Mutating a minibinder against a DUF1778 domain-containing protein

The target was a bacterial DUF1778 domain-containing protein.

Target sequence: MKTQQLQIRVSPHQKAALRRLAAAADLDVSAYVLSRALPPATDRFAGVLEALHESEEPSYALAELSDLLAGWGAGEFVEGTGRADTGGLSPLVGNYVAAMVEQAAHLKGVTVPPWTRQVAPLERPWFATSMRAVRLHLLGAAPVPYKRRNLFVDAGIGARV

Starting binder: MLDFLTEEELKKLLSIFGIEEEELSFYLPAIKEVFPEDEPIDDADEFSDEYFEQYKEFLKENGKENDPKAAKNMKELIKKLVKVRVKLQNQ

Here is the predicted structure of the unmutated complex.
């Protein structure tokens, strides 16, 4: 659901050219510009997963994933997360990704991508803290997609991994 | 394993953790991990008091308001959780 606007300054020649190109593509101008400027949702998701595979410190890439999922509407989410290569990820990172996607699907009212069920839950509980008192908090606060994976985090993913 | 809790106390515990009663056996290891296993608890009352003070400090540091009534209720819950932990460590 588009709720924001973006204004760009263009010349009269550029505006006329964009109108002609959009009309030729059977799109309005804003749809045409978006289709040419943004990578497909599948590429954006795959790019974040690739960063996770390559990173020794996953926190930045997980924060990027959080932002990506939050910014998507239902259509972009379904398109972008239809497939995932999680096989090379650690059990912790793989479960983090699966839980984030499951939570996002739930919040958007769409079906959870089936590949998330192929990521086995953690065998032992993991808490995003070393402090005992925070473990008590996380046990109650962790959303269901995370705690069913033995993954006890606050909803603010970028803060702890 | 939680036989010393009343049914009402058990329901409060499960509600705080967001756990259904039938899920308790799955989450029991996580409940035990709230108190790290590498140190046995010798003095339950002293441990409970220290744990509660750490919890209050965490809430304050994270801008979460402490209601005096809620703080008292959490202190009592910590005491019960510590009793559970001590009983389990002796099994």
């Amino acid at each position: 659901m588009k709720t924001q606007q973006l204004q760009i300054r263009v010349s009269p020649h550029q505006k006329a050219a964009l109108r002609r190109l959009a009309a030729a593509a059977d799109l309005d101008v804003s749809a045409y510009v978006l289709s040419r400027a943004l990578p497909p949702a599948t590429d954006r998701f795959a790019g974040v997963l690739e960063a996770l595979h390559e990173s020794e410190e996953p926190s930045y890439a997980l924060a990027e994933l959080s932002d990506l999922l939050a910014g998507w509407g239902a259509g972009e989410f379904v398109e972008g997360t239809g497939r995932a290569d999680t096989g090379g990820l650690s059990p912790l990172v793989g479960n983090y990704v699966a839980a984030m996607v499951e939570q996002a699907a739930h919040l958007k009212g769409v079906t959870v991508p089936p590949w998330t069920r192929q990521v086995a839950p953690l065998e032992r509980p993991w808490f995003a803290t070393s402090m005992r008192a925070v473990r008590l908090h996380l046990l109650g606060a962790a959303p269901v997609p995370y705690k069913r994976r033995n993954l006890f985090v606050d909803a603010g993913i970028g803060a702890r991994v | 394993m939680l036989d010393f809790l009343t049914e009402e106390e058990l329901k409060k515990l499960l509600s705080i953790f967001g756990i259904e009663e039938e899920e308790l056996s799955f989450y029991l290891p996580a409940i035990k991990e709230v108190f790290p296993e590498d140190e046995p608890i010798d003095d339950a009352d002293e441990f409970s008091d220290e744990y509660f003070e750490q919890y209050k400090e965490f809430l304050k540091e994270n801008g979460k308001e402490n209601d005096p009534k809620a703080a008292k209720n959490m202190k009592e819950l910590i005491k019960k959780l510590v009793k559970v932990r001590v009983k389990l460590q002796n099994q």

All structures and binding outcomes described here were computed, not measured.

Design 1. The starting binder received Y to L at position 27 and E to D at position 33. Y27 had touched target K147 and F152, while E33 had touched target P125 and F127 and salt-bridged R135. Computed binding went down, so neither mutation was kept. L27 retained its neighbours, but D33 lost F127 and moved its salt bridge to target R124, perhaps because aspartate has a shorter reach.

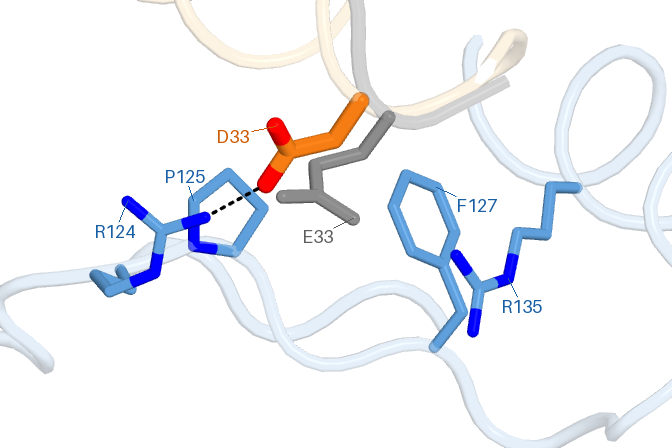
E to D at binder position 33, with the old side chain gray, the new one orange, and target R124, P125, F127 and R135 blue. The close-ups each come from a single predicted structure, whose polar contacts are dashed; some don't hold up in repeat predictions, and the text doesn't count them.

Design 2. The mutations were Y to I at position 27, beside target K147 and F152, and Q to E at position 54, which had grazed target R132 and A133. Computed binding went up, making this the running best. I27 rested against target L139 and K147, and E54 formed a salt bridge with R132. Hydrophobic packing, charge pairing or both may have helped.

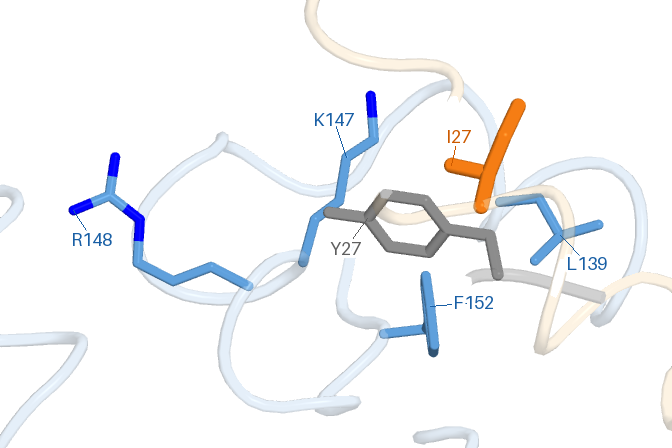
Y to I at binder position 27, with target L139, K147, R148 and F152.

Design 3. P to G at position 36 came with Y to E at position 51. P36 had touched target R132; Y51 had hydrogen-bonded to its backbone and covered target R132, A133 and L136. Computed binding fell sharply, and both were dropped. G36 had no lasting contact, and E51 only salt-bridged R132, probably a poor exchange for the lost packing.

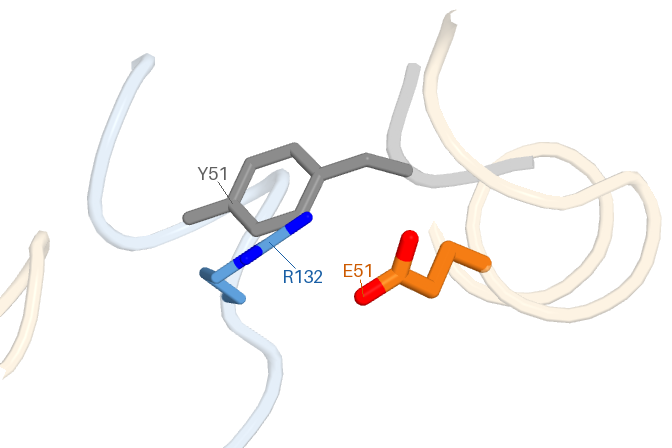
Y to E at binder position 51, with target R132 and the old binder overlaid on the new pose.

Design 4. Y to L at position 51 accompanied Y to F at position 55. Y51 had contacted target R132, A133 and L136, and Y55 target H137. Computed binding stayed about level, and the running best stood. L51 kept R132 and A133 without the hydrogen bond, and F55 kept H137, suggesting that neither hydroxyl was essential.

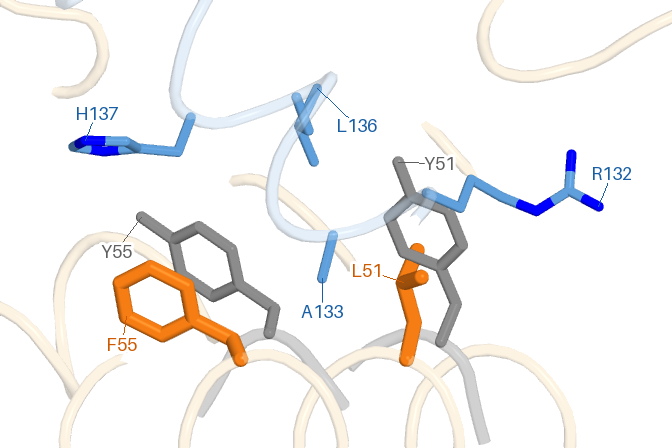
Y to L at binder position 51 and Y to F at 55, with target R132, A133, L136 and H137.

Design 5. F to W at position 26 was paired with M to Q at position 74. F26 had lain against target V144, K147 and R148, and M74 against target L136. The pair was expected to reduce affinity greatly and was discarded. W26 kept those neighbours, while Q74 lost steady contact, plausibly because a polar amide suits leucine poorly.

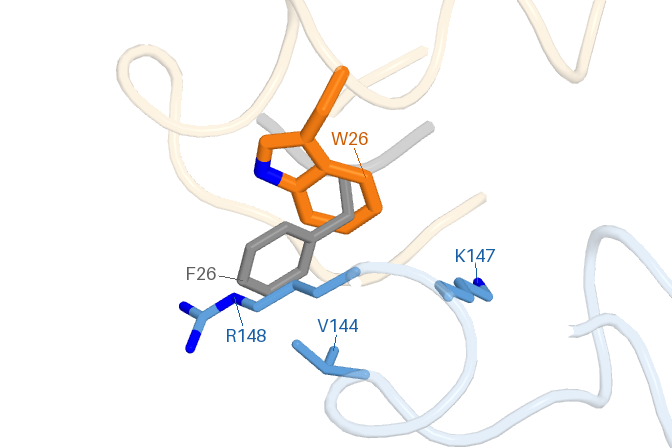
F to W at binder position 26, with target V144, K147 and R148 and the old binder overlaid on the new pose.

Design 6. F to Y at position 26 joined Y to L at position 51. F26 had touched target V144, K147 and R148, and Y51 target R132, A133 and L136. Expected to enhance affinity, both entered the running best. Y26 kept K147 and R148, and L51 kept R132 and A133. Binder V34 and F35 now reached R132, V34 with a backbone hydrogen bond. The smaller leucine may have made room, although neither mutation was tested alone.

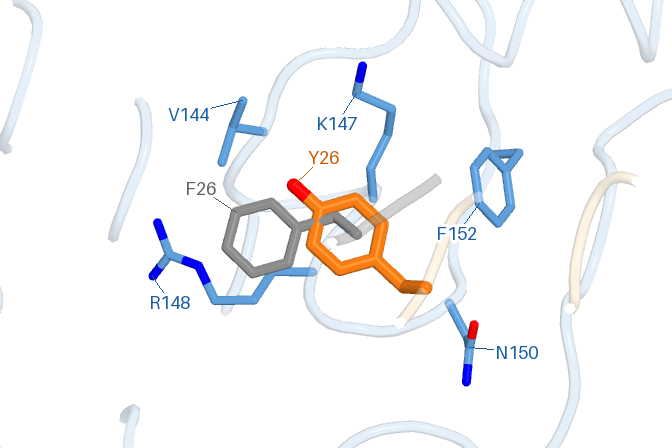
F to Y at binder position 26, with target V144, K147, R148, N150 and F152.

Design 7. The mutations were L to F at position 2, which had no stable target contact, and Y to W at position 26, against target K147 and R148. Computed binding went down, and neither was retained. F2 stayed off the interface, while W26 added target V144. These contacts did not explain the decline.

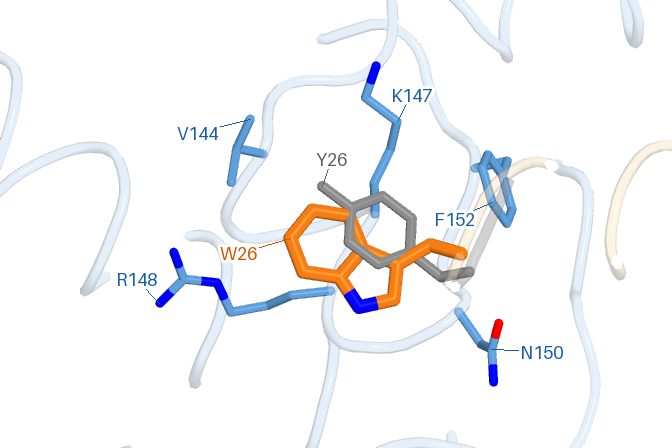
Y to W at binder position 26, with target V144, K147, R148, N150 and F152.

Design 8. Y to W at position 26 came with M to Q at position 74. Y26 had touched target K147 and R148, and M74 target L136 and H137. Computed binding dropped steeply, and the running best held. W26 kept its partners, but Q74 lost L136. Since design 7 also carried W26 and fell less, losing methionine probably added to the cost.

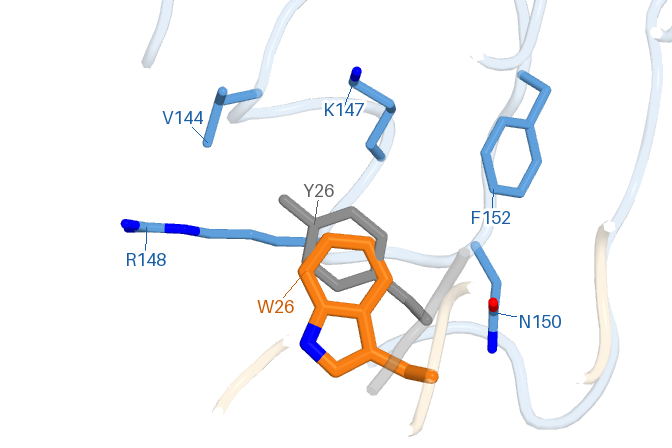
Y to W at binder position 26, shown with target V144, K147, R148, N150 and F152.

Design 9. I to V at position 27 accompanied P to F at position 29. I27 had rested on target L139, and P29 had grazed target P125. The pair was expected to reduce affinity greatly and was set aside. The binder could not be placed reliably, so no contacts could explain why.

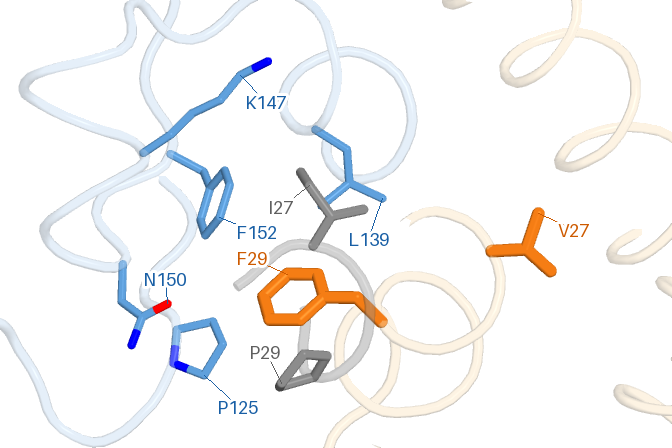
P to F at binder position 29 and I to V at 27, with target P125, L139, K147, N150 and F152.

Design 10. The mutations were E to W at position 33 and E to H at position 39. E33 had salt-bridged target R124 and touched P125 and F127; E39 had salt-bridged target R132. Computed binding went down, so both glutamates stayed. W33 kept its neighbours and gained a backbone hydrogen bond to target R135, but both salt bridges vanished. Binder H39, V34 and F35 no longer held R132, which may have contributed.

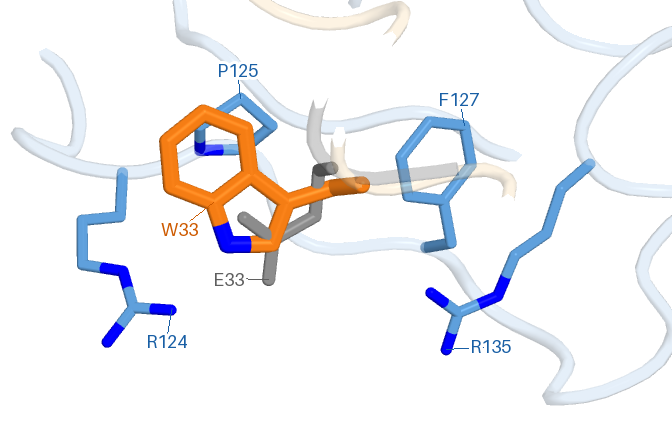
E to W at binder position 33, with target R124, P125, F127 and R135.

Design 11. F to N at position 58 joined R to I at position 85. F58 had covered target V134 and H137, whereas R85 had no lasting contact. Computed binding fell far below the running best, and both were dropped. No dependable bound structure emerged. Losing the aromatic packing was a plausible but unconfirmed cause.

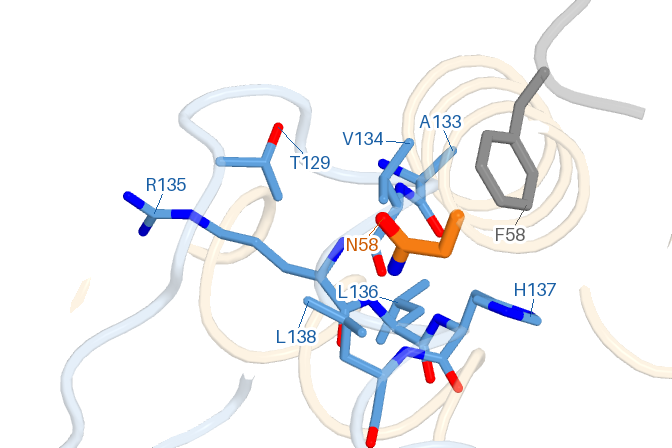
F to N at binder position 58, overlaid on the earlier design's pose, with target residues including V134, L136 and H137.

Design 12. Y to I at position 26 came with V to Y at position 34. Y26 had touched target K147 and R148; V34 had nestled among target F127, R132 and L136. A large drop in computed binding ruled the pair out. I26 kept its partners, but Y34 met target R135 and L136 and lost the backbone hydrogen bond to R132. Tyrosine may have been too bulky there.

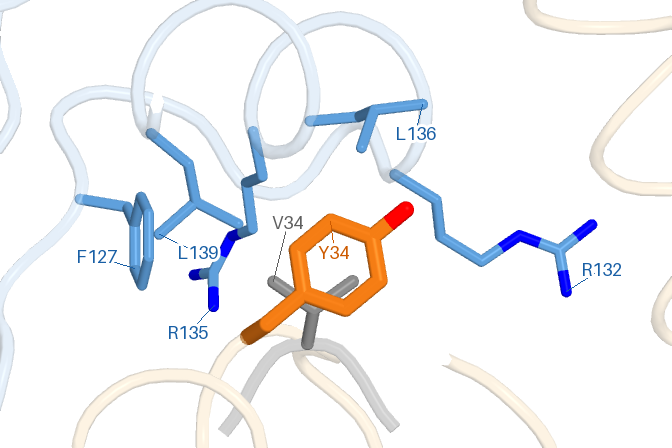
V to Y at binder position 34, with target F127, R132, R135, L136 and L139.

Design 13. I to R at position 19 accompanied Y to V at position 26. I19, in a loop, had brushed target L139, G140 and K147, while Y26 had touched target K147 and R148. Expected to reduce affinity greatly, neither was kept. R19 found no steady partner, and V26 reached only K147, perhaps being too short to span both basic side chains.

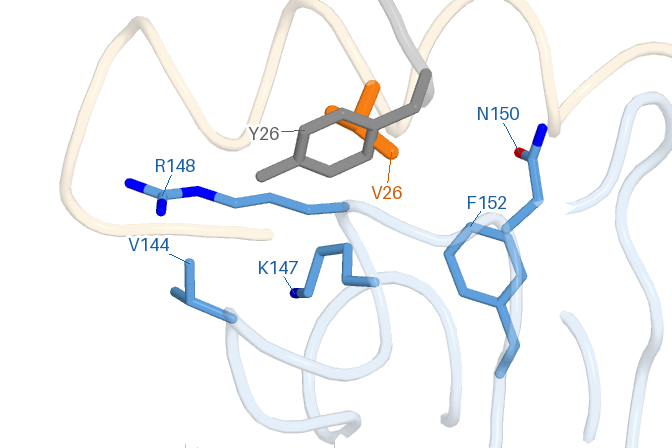
Y to V at binder position 26, with target V144, K147, R148, N150 and F152.

Design 14. E to Y at position 39 joined L to Y at position 51. E39 had salt-bridged target R132, and L51 had touched target R132 and A133. Computed binding went down sharply, leaving the running best unchanged. Y39 lost steady contact and Y51 kept only R132, which binder V34 and F35 no longer touched. This fitted the idea that a smaller residue at 51 leaves them room.

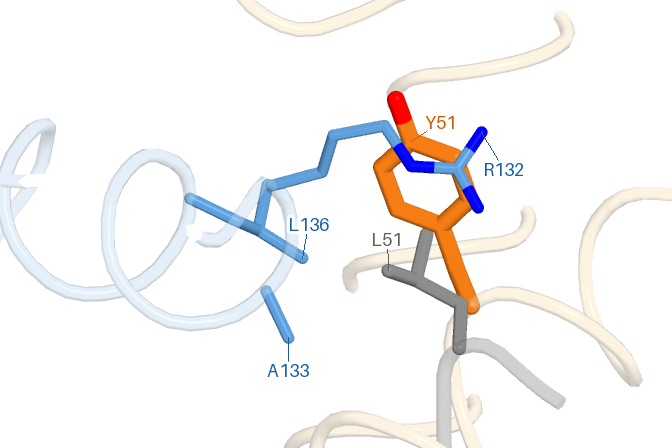
L to Y at binder position 51, with target R132, A133 and L136.

Design 15. The mutations were A to K at position 30, against target P125 and F152, and P to E at position 36, which had skimmed target R132. Computed binding fell steeply, and both were discarded. The binding arrangement was too uncertain to read, though a long lysine might not fit where alanine sat.

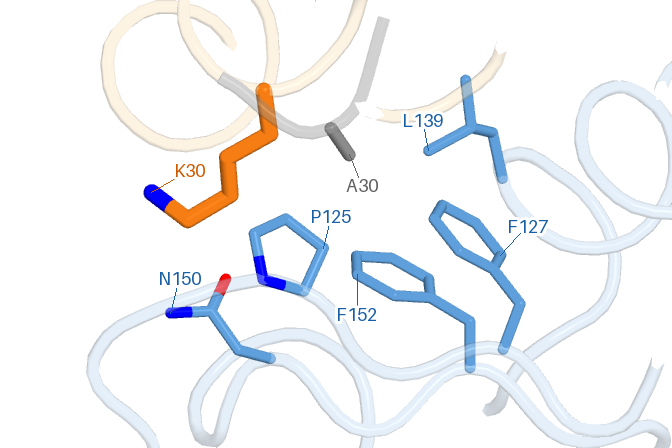
A to K at binder position 30, with target P125, F127, L139, N150 and F152.

Design 16. F to S at position 17 came with E to M at position 39. F17 had touched target L139, and E39 had salt-bridged target R132. Predicted affinity hardly changed, so the running best remained. S17 only grazed target G140, but binder I19 took up L139 and M39 lay against R132. This replacement packing may have offset the losses.

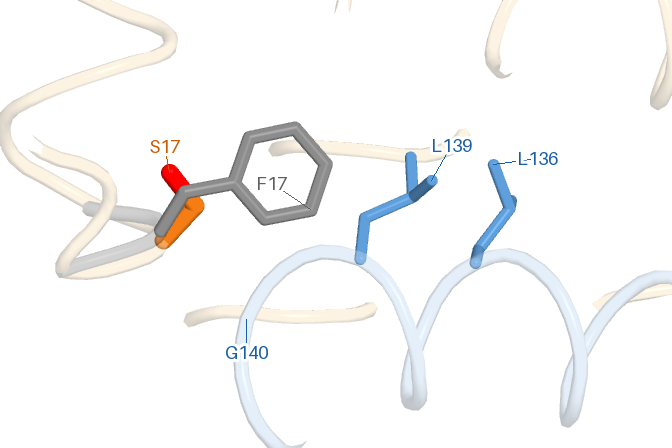
F to S at binder position 17, with target L136, L139 and G140.

Design 17. Y to E at position 26 accompanied A to W at position 30. Y26 had contacted target K147 and R148, and A30 target P125 and F152. The pair was expected to reduce affinity greatly and was dropped. W30 added K147 and a hydrogen bond to target N150, but E26 had no stable contact. Opposite charge apparently could not replace ring packing, or tryptophan shifted the fit.

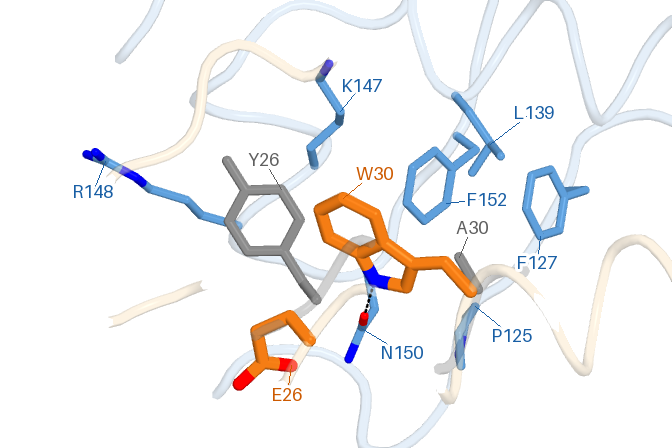
A to W at binder position 30 and Y to E at 26, with target residues including P125, K147, R148, N150 and F152.

Design 18. Y to F at position 26 joined E to Q at position 54. Y26 had touched target K147 and R148; E54 had touched target M131 and A133, hydrogen-bonding to the latter's backbone. Computed binding went down, and neither was adopted. Those contacts survived, and Q54 added a hydrogen bond to the target R132 backbone, so contacts did not explain the result.

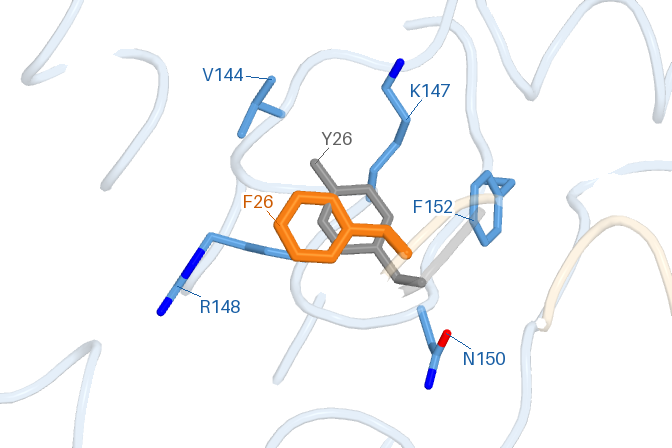
Y to F at binder position 26, with target V144, K147, R148, N150 and F152.

The overall best was design 6, with computed binding far above the start and a confidently modelled interface. It carried F to Y at position 26, Y to I at position 27, Y to L at position 51 and Q to E at position 54.

Final binder: MLDFLTEEELKKLLSIFGIEEEELSYILPAIKEVFPEDEPIDDADEFSDELFEEYKEFLKENGKENDPKAAKNMKELIKKLVKVRVKLQNQ

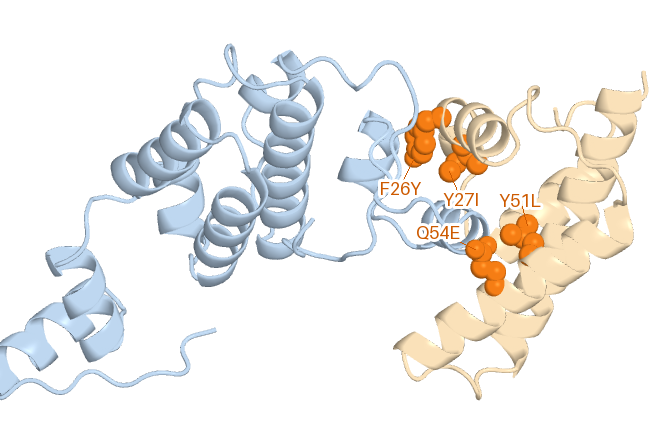
The final complex, with the target pale blue, the binder pale orange and side chains that differ from the start as orange spheres.

The predictions favored a binder that covered the target's R132 to L139 stretch and the nearby P125, K147 and R148. On the binder's second helix, they preferred tyrosine at 26 against target K147 and R148, isoleucine at 27 against target L139, small side chains at 30 and 34, and glutamate at 33 near target R124. On the third and fourth helices, they preferred leucine at 51 and glutamate at 54 around target A133, phenylalanine at 58 over target V134 and H137, and methionine at 74 beside target L136. Binder positions 17 and 39 appeared more tolerant.

The predictions disfavored bulk at binder positions 30 and 34, non-aromatic residues or tryptophan at 26, and the polar replacements tried at 51, 58 and 74. Because every design changed two residues, each preference remains an inference from paired mutations.